Interviewer: What surface does this minibinder cover on Rhabditomorpha acyl-coenzyme A thioesterase 13?

The target sequence is: MCSSKYLQGLKRYVEMCKKSKNFMHFAGAMRPISASEGRVKVEFDVSQEMLNPVGTLHGGCTATLVDILTTAACMSTPRGLPGVSVDLHVTYLAAAKEGETVVIDAEVIRAGKTLAFTKVR

The starting binder is: SVKERLFERLKRKIERMAENGVVTEAKAQEMIDDLKDIIDEMPEEEAYEILTGRPPNGDENVGYNLKYLPN

Structure prediction before any mutation:
């Protein structure tokens, strides 16, 4: 089950984040759940360092994870190309609290030669 | 129409990327042509969701992200 090439790719991507010294480092705490063509799913626990001053998951942290995981979804395709963000829109309707497990499901919904539309829920 | 509004909004963003040197003008035109083809095949409901950021089933949080794929 865990031997699918897309899931293996997602695991390598998360491990790369974990070992990095850059902005992506905190994404290494994510746990891969599944991956298929154009779709990746991970989970993570909201830690104290991810909180805004009000004590809920920082919106900037969420936006960063959306960017990272939509790129992972693009890489989880036969072309395997990473994407560079052009337009990012996050709608924040519910807060996540410290200790909560959050699932991120990122998907390529449409793609052409140079562009990909992606979605996260 | 919603698809026309989405196309014009994103086309303008791609044009600005070229103006700011993020991509070449030739690449920007390639991206705009690709954008047109993608949106033409897109259902109106999907374009509405992308343009407005409103989830179709009442999901609590949602993110939409347009990526460009180098090479």
């Amino acid at each position: 089950m865990c031997s699918s090439k897309y899931l293996q790719g997602l695991k390598r991507y998360v491990e790369m984040c974990k070992k990095s010294k850059n902005f992506m480092h905190f994404a290494g705490a994510m746990r891969p759940i599944s991956a298929s063509e154009g779709r990746v799913k991970v989970e993570f626990d909201v830690s104290q360092e991810m909180l805004n001053p009000v004590g809920t998951l920082h919106g900037g942290c969420t936006a960063t994870l959306v960017d990272i995981l939509t790129t992972a979804a693009c890489m989880s395709t036969p072309r395997g190309l990473p994407g560079v963000s052009v337009d990012l829109h996050v709608t924040y309707l519910a807060a996540a609290k410290e200790g909560e497990t959050v699932v991120i499901d990122a998907e390529v919904i449409r793609a052409g030669k140079t562009l990909a539309f992606t979605k996260v829920r | 129409s919603v698809k026309e509004r989405l196309f014009e909004r994103l086309k303008r963003k791609i044009e600005r990327m070229a103006e700011n040197g993020v991509v070449t003008e030739a690449k920007a035109q390639e991206m705009i042509d690709d954008l047109k083809d993608i949106i033409d095949e897109m259902p109106e409901e999907e374009a509405y969701e992308i343009l407005t950021g409103r989830p179709p089933n009442g999901d609590e949080n949602v993110g939409y992200n347009l990526k460009y794929l180098p090479n």

Designer: Mostly beta strands and an adjoining helix. The binder slots a strand between two target strands and rests its helices on the sheet. All structures and outcomes here are computed, and none is measured. Each mutant builds on the baseline, the best design so far.

Interviewer: Take I38→L + E60→I. Binder I38, in helix 2, touches target R110, L115 and F117, while loop residue E60 grazes target L93.

Designer: The prediction is level, so neither is kept. L38 makes the same contacts, as suits a similar hydrophobic residue. I60 adds a backbone hydrogen bond to target L93 without evident benefit.

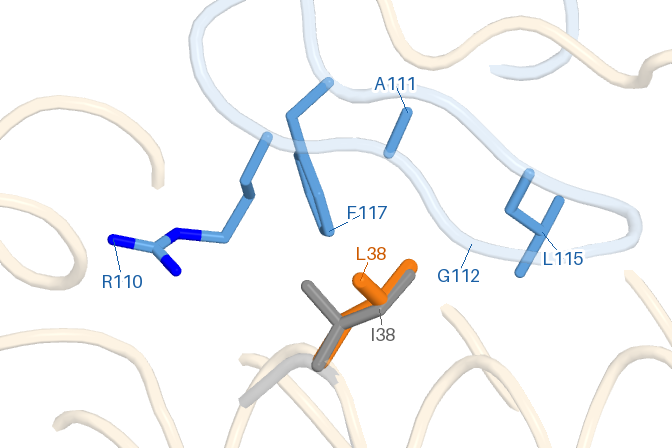
I38→L beside target R110, L115 and F117, with the old side chain gray, the new orange and target residues blue. Throughout, dashed lines are the polar contacts of just the one model drawn; some don't hold up in repeat predictions, and the text doesn't count them.

Interviewer: What about L10→F + V62→H? L10, in helix 1, meets target D87 and F117; strand residue V62 touches target K119.

Designer: It ties with the baseline, which stays. F10 keeps both partners. H62 shifts onto target T91 and preserves their backbone bond, which may matter more than the side chain.

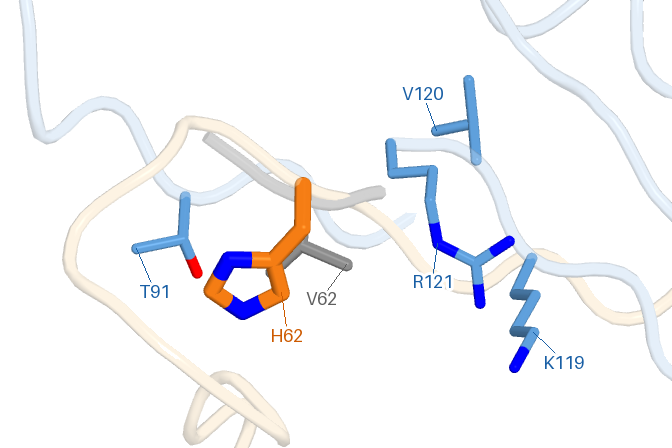
V62→H near target T91 and K119.

Interviewer: And L10→R + I50→V? Both L10 and I50, in helix 3, lean on target F117.

Designer: No real change is expected, so neither carries forward. V50 still reaches F117, while R10 trades its packing for a salt bridge to target D87, perhaps an even exchange.

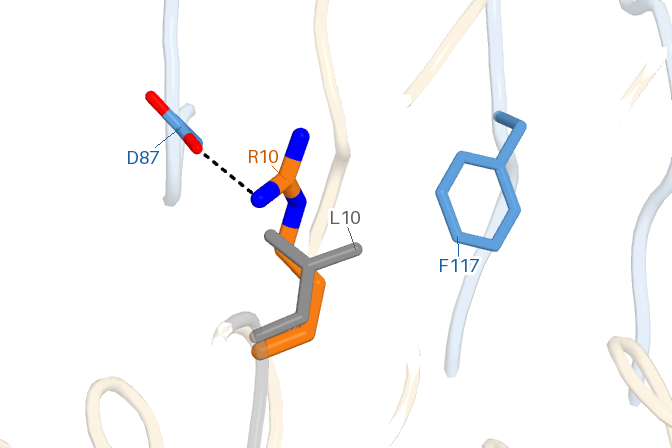
L10→R with target D87 and F117.

Interviewer: How does R9→N + L66→N fare? R9 forms a salt bridge with target D87, and strand residue L66 nestles against target V86, L115 and F117.

Designer: It is predicted to bind worse. The salt bridge disappears, and N66 loses side-chain contact with V86 and L115. A polar amide probably suits this greasy patch poorly, though either replacement could be responsible.

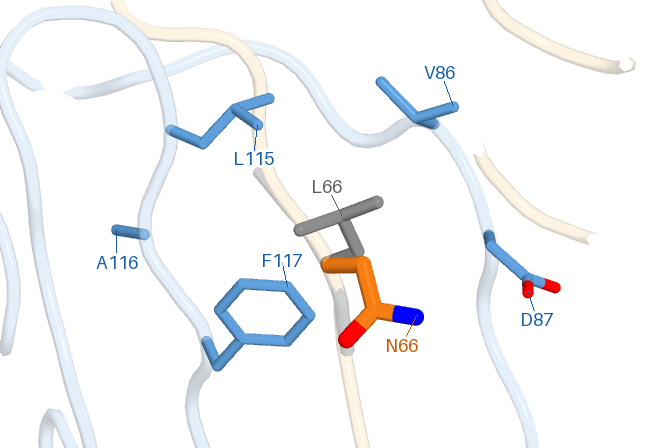
L66→N among target V86, L115 and F117.

Interviewer: Consider E45→K + G63→A. E45 has no lasting contact; strand residue G63 pairs with the backbone of target V120.

Designer: The score hardly moves, and the baseline stands. K45 stays uninvolved, while the methyl of A63 reaches target V66 and V90 without a net gain.

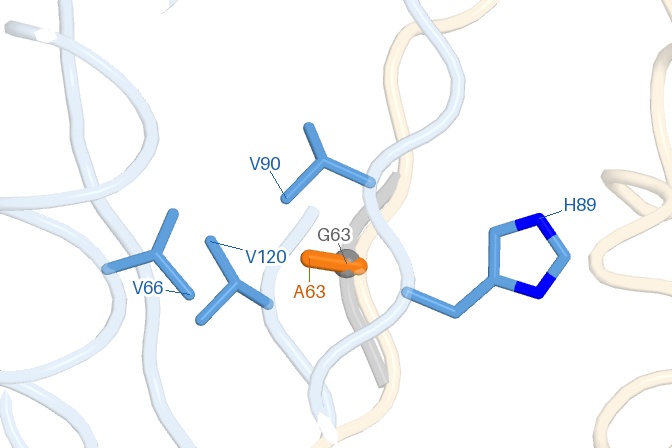
G63→A near target V66, V90 and V120.

Interviewer: What of I38→N + N65→Q? I38 covers target L115 and F117, and strand residue N65 hydrogen-bonds to target T70, S85 and the D87 backbone.

Designer: This is expected to hurt. The binder's placement is too uncertain to read contacts from. Lost hydrophobic packing or an overlong amide could each explain it.

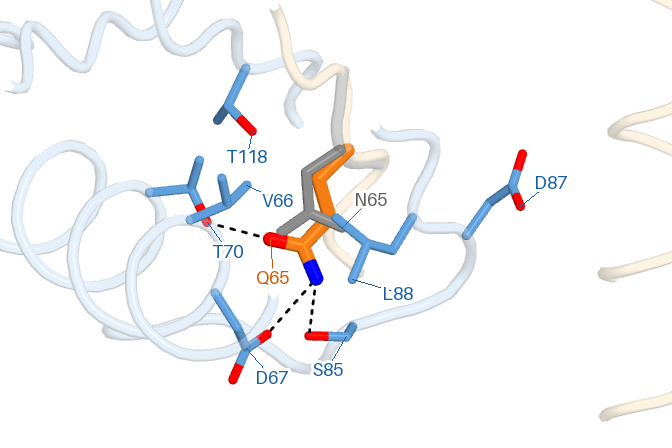
N65→Q with target T70, S85 and D87.

Interviewer: Suppose we have I38→L + Y68→R. I38 sits on that same patch, and strand residue Y68 pairs with the backbone of target V84.

Designer: That mutant is superior by the score and becomes the baseline. Both positions keep their contacts, while binder E30 gains a salt bridge to target K113 and binder Y64 reaches target I109. The earlier tie involving L38 hints at R68, but neither is isolated, and their own contacts offer no explanation.

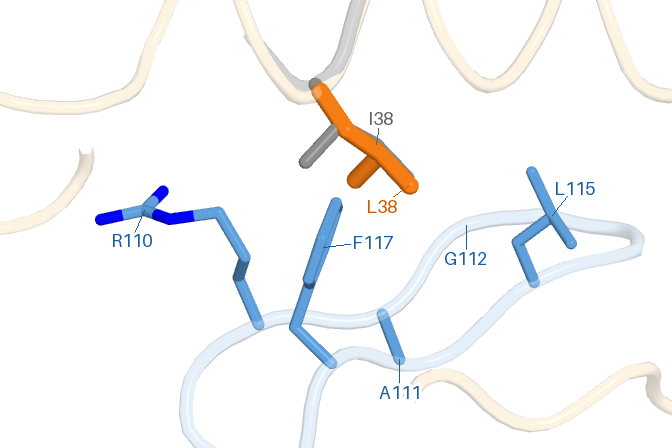
I38→L against target R110, L115 and F117.

Interviewer: How about D34→E + N65→I? D34, in helix 2, hydrogen-bonds to the target backbone from K113 to L115; N65 has its polar network.

Designer: Predicted binding is worse. E34 retains its bonds, but I65 merely packs against target V66, T70 and L88. Losing the amide's hydrogen bonds seems the likelier cause.

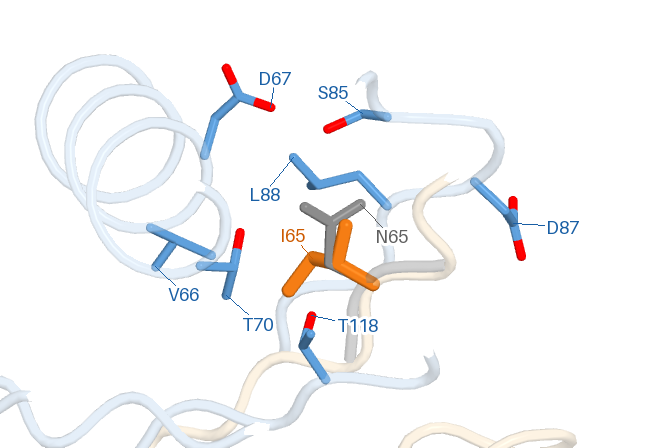
N65→I among target V66, T70, S85 and L88.

Interviewer: And M31→T + G53→Q? M31 brushes target T114 and L115, and the loop backbone at G53 bonds to target T91.

Designer: The pair is inferior by the score. T31 touches L115, while Q53 meets target H89 and loses the T91 bond. The loop may favor a small residue, though T31 could contribute.

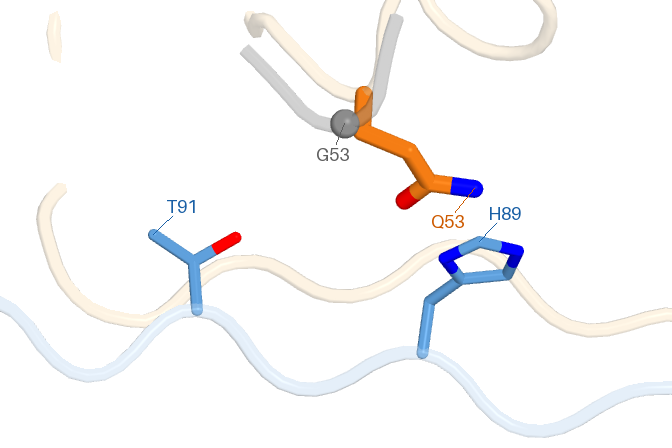
G53→Q beside target H89 and T91.

Interviewer: What happens with D59→M + N65→H? D59 skims target L93, while N65 bonds to target T70 and S85.

Designer: Together they are expected to hurt. M59 finds no stable partner, and H65 packs without the side-chain hydrogen bonds. Polarity alone seems insufficient; asparagine's geometry probably matters.

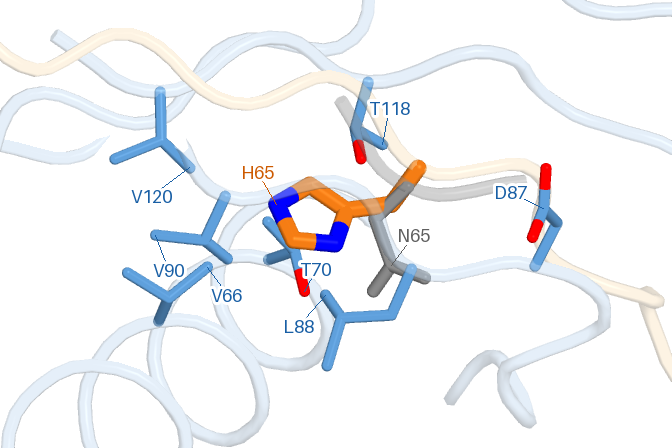
N65→H near target V66, T70 and L88.

Interviewer: Take K67→R + R68→G. Binder K67 forms a salt bridge with target D67 and hydrogen bonds with target T70, T71 and S85. R68 pairs with target V84.

Designer: It is predicted to bind worse. R67 keeps the salt bridge but loses the T70 and S85 bonds, and G68 keeps its pairing. Arginine may fit poorly, or glycine may loosen the strand.

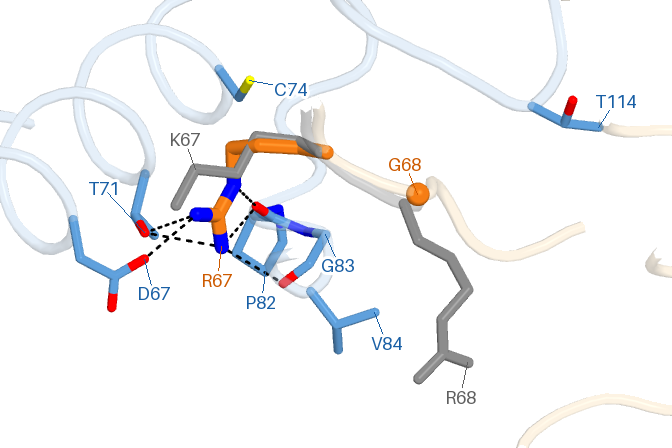
K67→R + R68→G with target D67, T71 and V84.

Interviewer: What about E60→I + Y64→D? E60 makes only glancing contacts, while strand residue Y64 lies against target I109 and K119.

Designer: Predicted binding is far worse. D64 holds its backbone bond to target H89 but loses the ring's packing. I60 bonds to target L93, as in an earlier tie, so suspicion falls on D64.

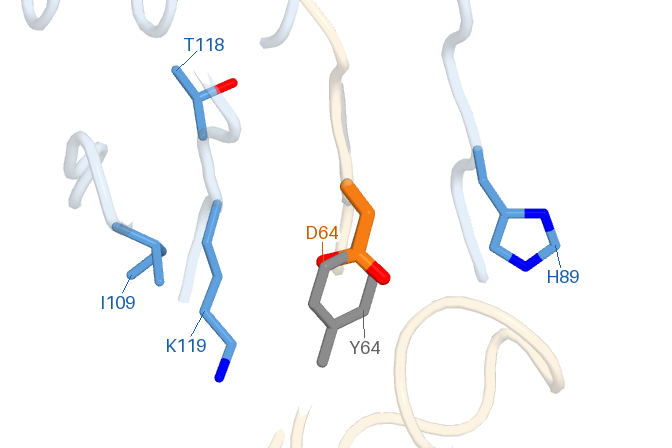
Y64→D beside target H89, I109 and K119.

Interviewer: And K13→I + G63→A? K13, in helix 1, has a salt bridge to target D87; G63 offers only its backbone to target V120.

Designer: This is expected to help, and both join the baseline. I13 only grazes the target, A63 touches target V66 and V90, and binder R68 settles against target V84 and V86. Filling a small hydrophobic space may contribute, but A63 appeared in a tie before, so it cannot take sole credit.

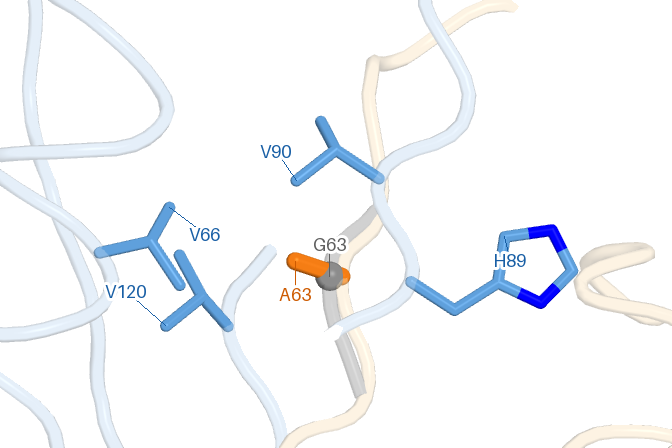
G63→A with target V66, V90 and V120.

Interviewer: How does G53→S + R68→M compare? G53 bonds to target T91, and R68 rests on target V84 and V86.

Designer: About equal by the score, so the baseline holds. S53 keeps the T91 bond, perhaps because it is small, and M68 still covers V84.

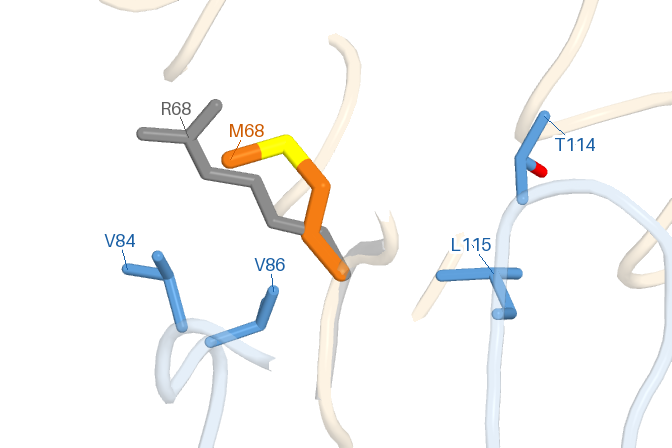
R68→M near target V84 and V86.

Interviewer: Consider A63→L + R68→W. A63 touches target V66 and V90; R68 has the same valine contacts as before.

Designer: That is far inferior by the score. L63 loses V66, W68 keeps only its backbone pairing, and binder V62 loses its pairing with target T91. Added bulk probably distorts the strand, though either replacement could do it.

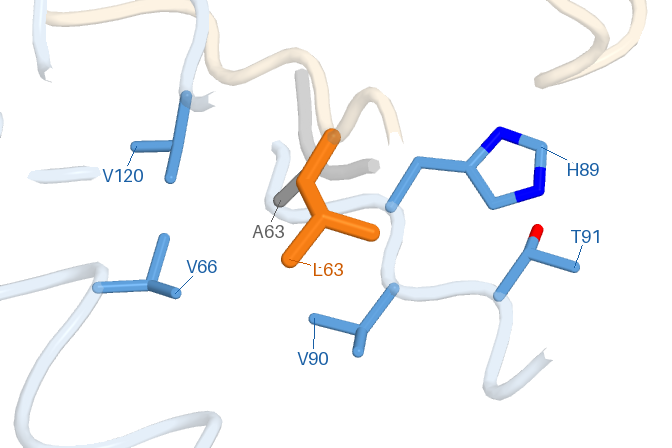
A63→L among target V66, V90 and T91.

Interviewer: What of K27→L + E41→N? These helix 2 residues lightly brush target T114 and R110, respectively.

Designer: Expected binding is essentially unchanged, and neither is kept. L27 has no lasting contact, and N41 adds a backbone bond to R110. Both positions look peripheral.

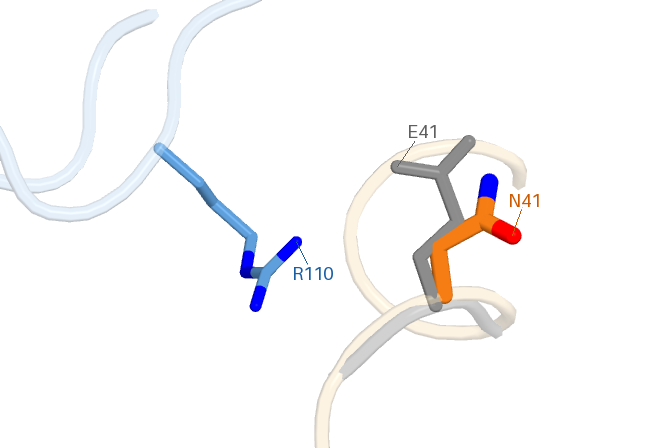
E41→N beside target R110.

Interviewer: And R54→V + P70→L? Loop residue R54 has no steady partner, and P70, just past the strand, touches target L81 and P82.

Designer: It is predicted to bind better and becomes the baseline. V54 stays uninvolved, while L70 touches target P82 and V84 and pairs with the P82 backbone. Unlike proline, leucine has a backbone NH, which plausibly extends the pairing, although V54 may contribute.

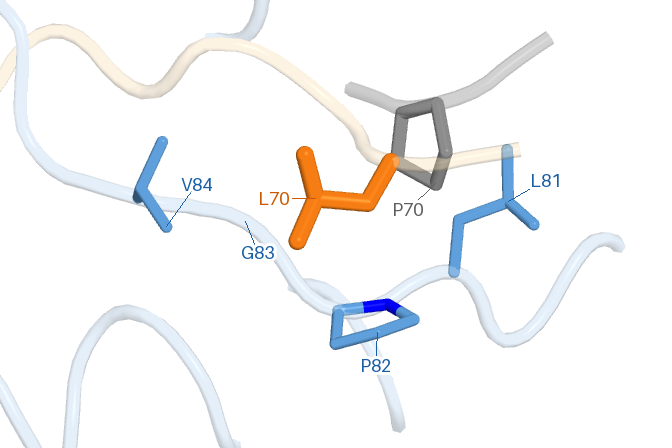
P70→L with target L81, P82 and V84.

Interviewer: How about E60→F + A63→E? E60 grazes target L93, and A63 sits against target V66 and V90.

Designer: That is expected to hurt greatly. F60 rests on L93, E63 lies among target V66, V90 and V120, and binder V62 again loses its T91 pairing. A larger, charged side chain in this hydrophobic space is the likely problem.

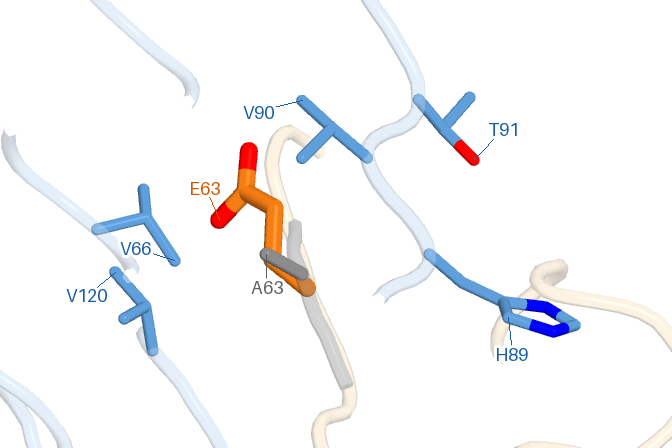
A63→E among target V66, V90 and V120.

Interviewer: Which design is best overall?

Designer: The one carrying K13→I + I38→L + R54→V + G63→A + Y68→R + P70→L. It is predicted to bind far better than the start, with a confidently modelled interface.

Its sequence is: SVKERLFERLKRIIERMAENGVVTEAKAQEMIDDLKDLIDEMPEEEAYEILTGVPPNGDENVAYNLKRLLN

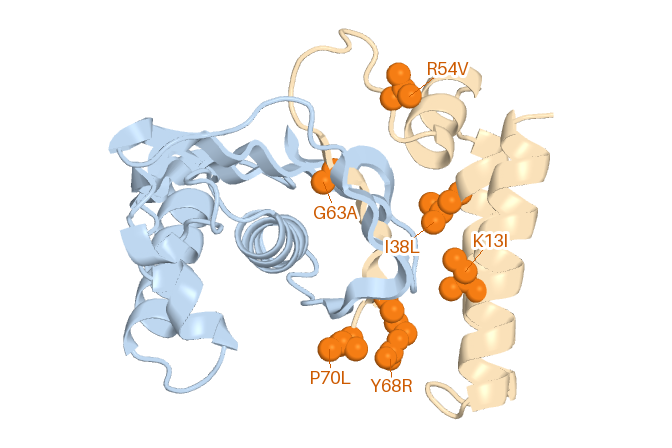
The final complex, with the target pale blue, the binder pale orange and the replaced side chains as orange spheres.

Interviewer: So what does this target want from a binder?

Designer: The predictions favor a strand paired along both edges, with backbone bonds running from binder V62 to L70. They favor a small residue at 63, tyrosine at 64, a hydrophobic residue at 66, and N65 and K67 for the polar site around target D67, T70 and S85. Arginine and methionine both appear acceptable at 68.

On the binder's helices, hydrophobic L35 and L38 cover target L115 and F117, an acidic residue at 34 holds the target loop at K113, and R9 pairs with target D87.

Because replacements come in pairs, these preferences are inferences. Still, the predictions argue against bulk or charge at binder position 63, aspartate at 64, replacing N65, and polar substitutes at 38 or 66.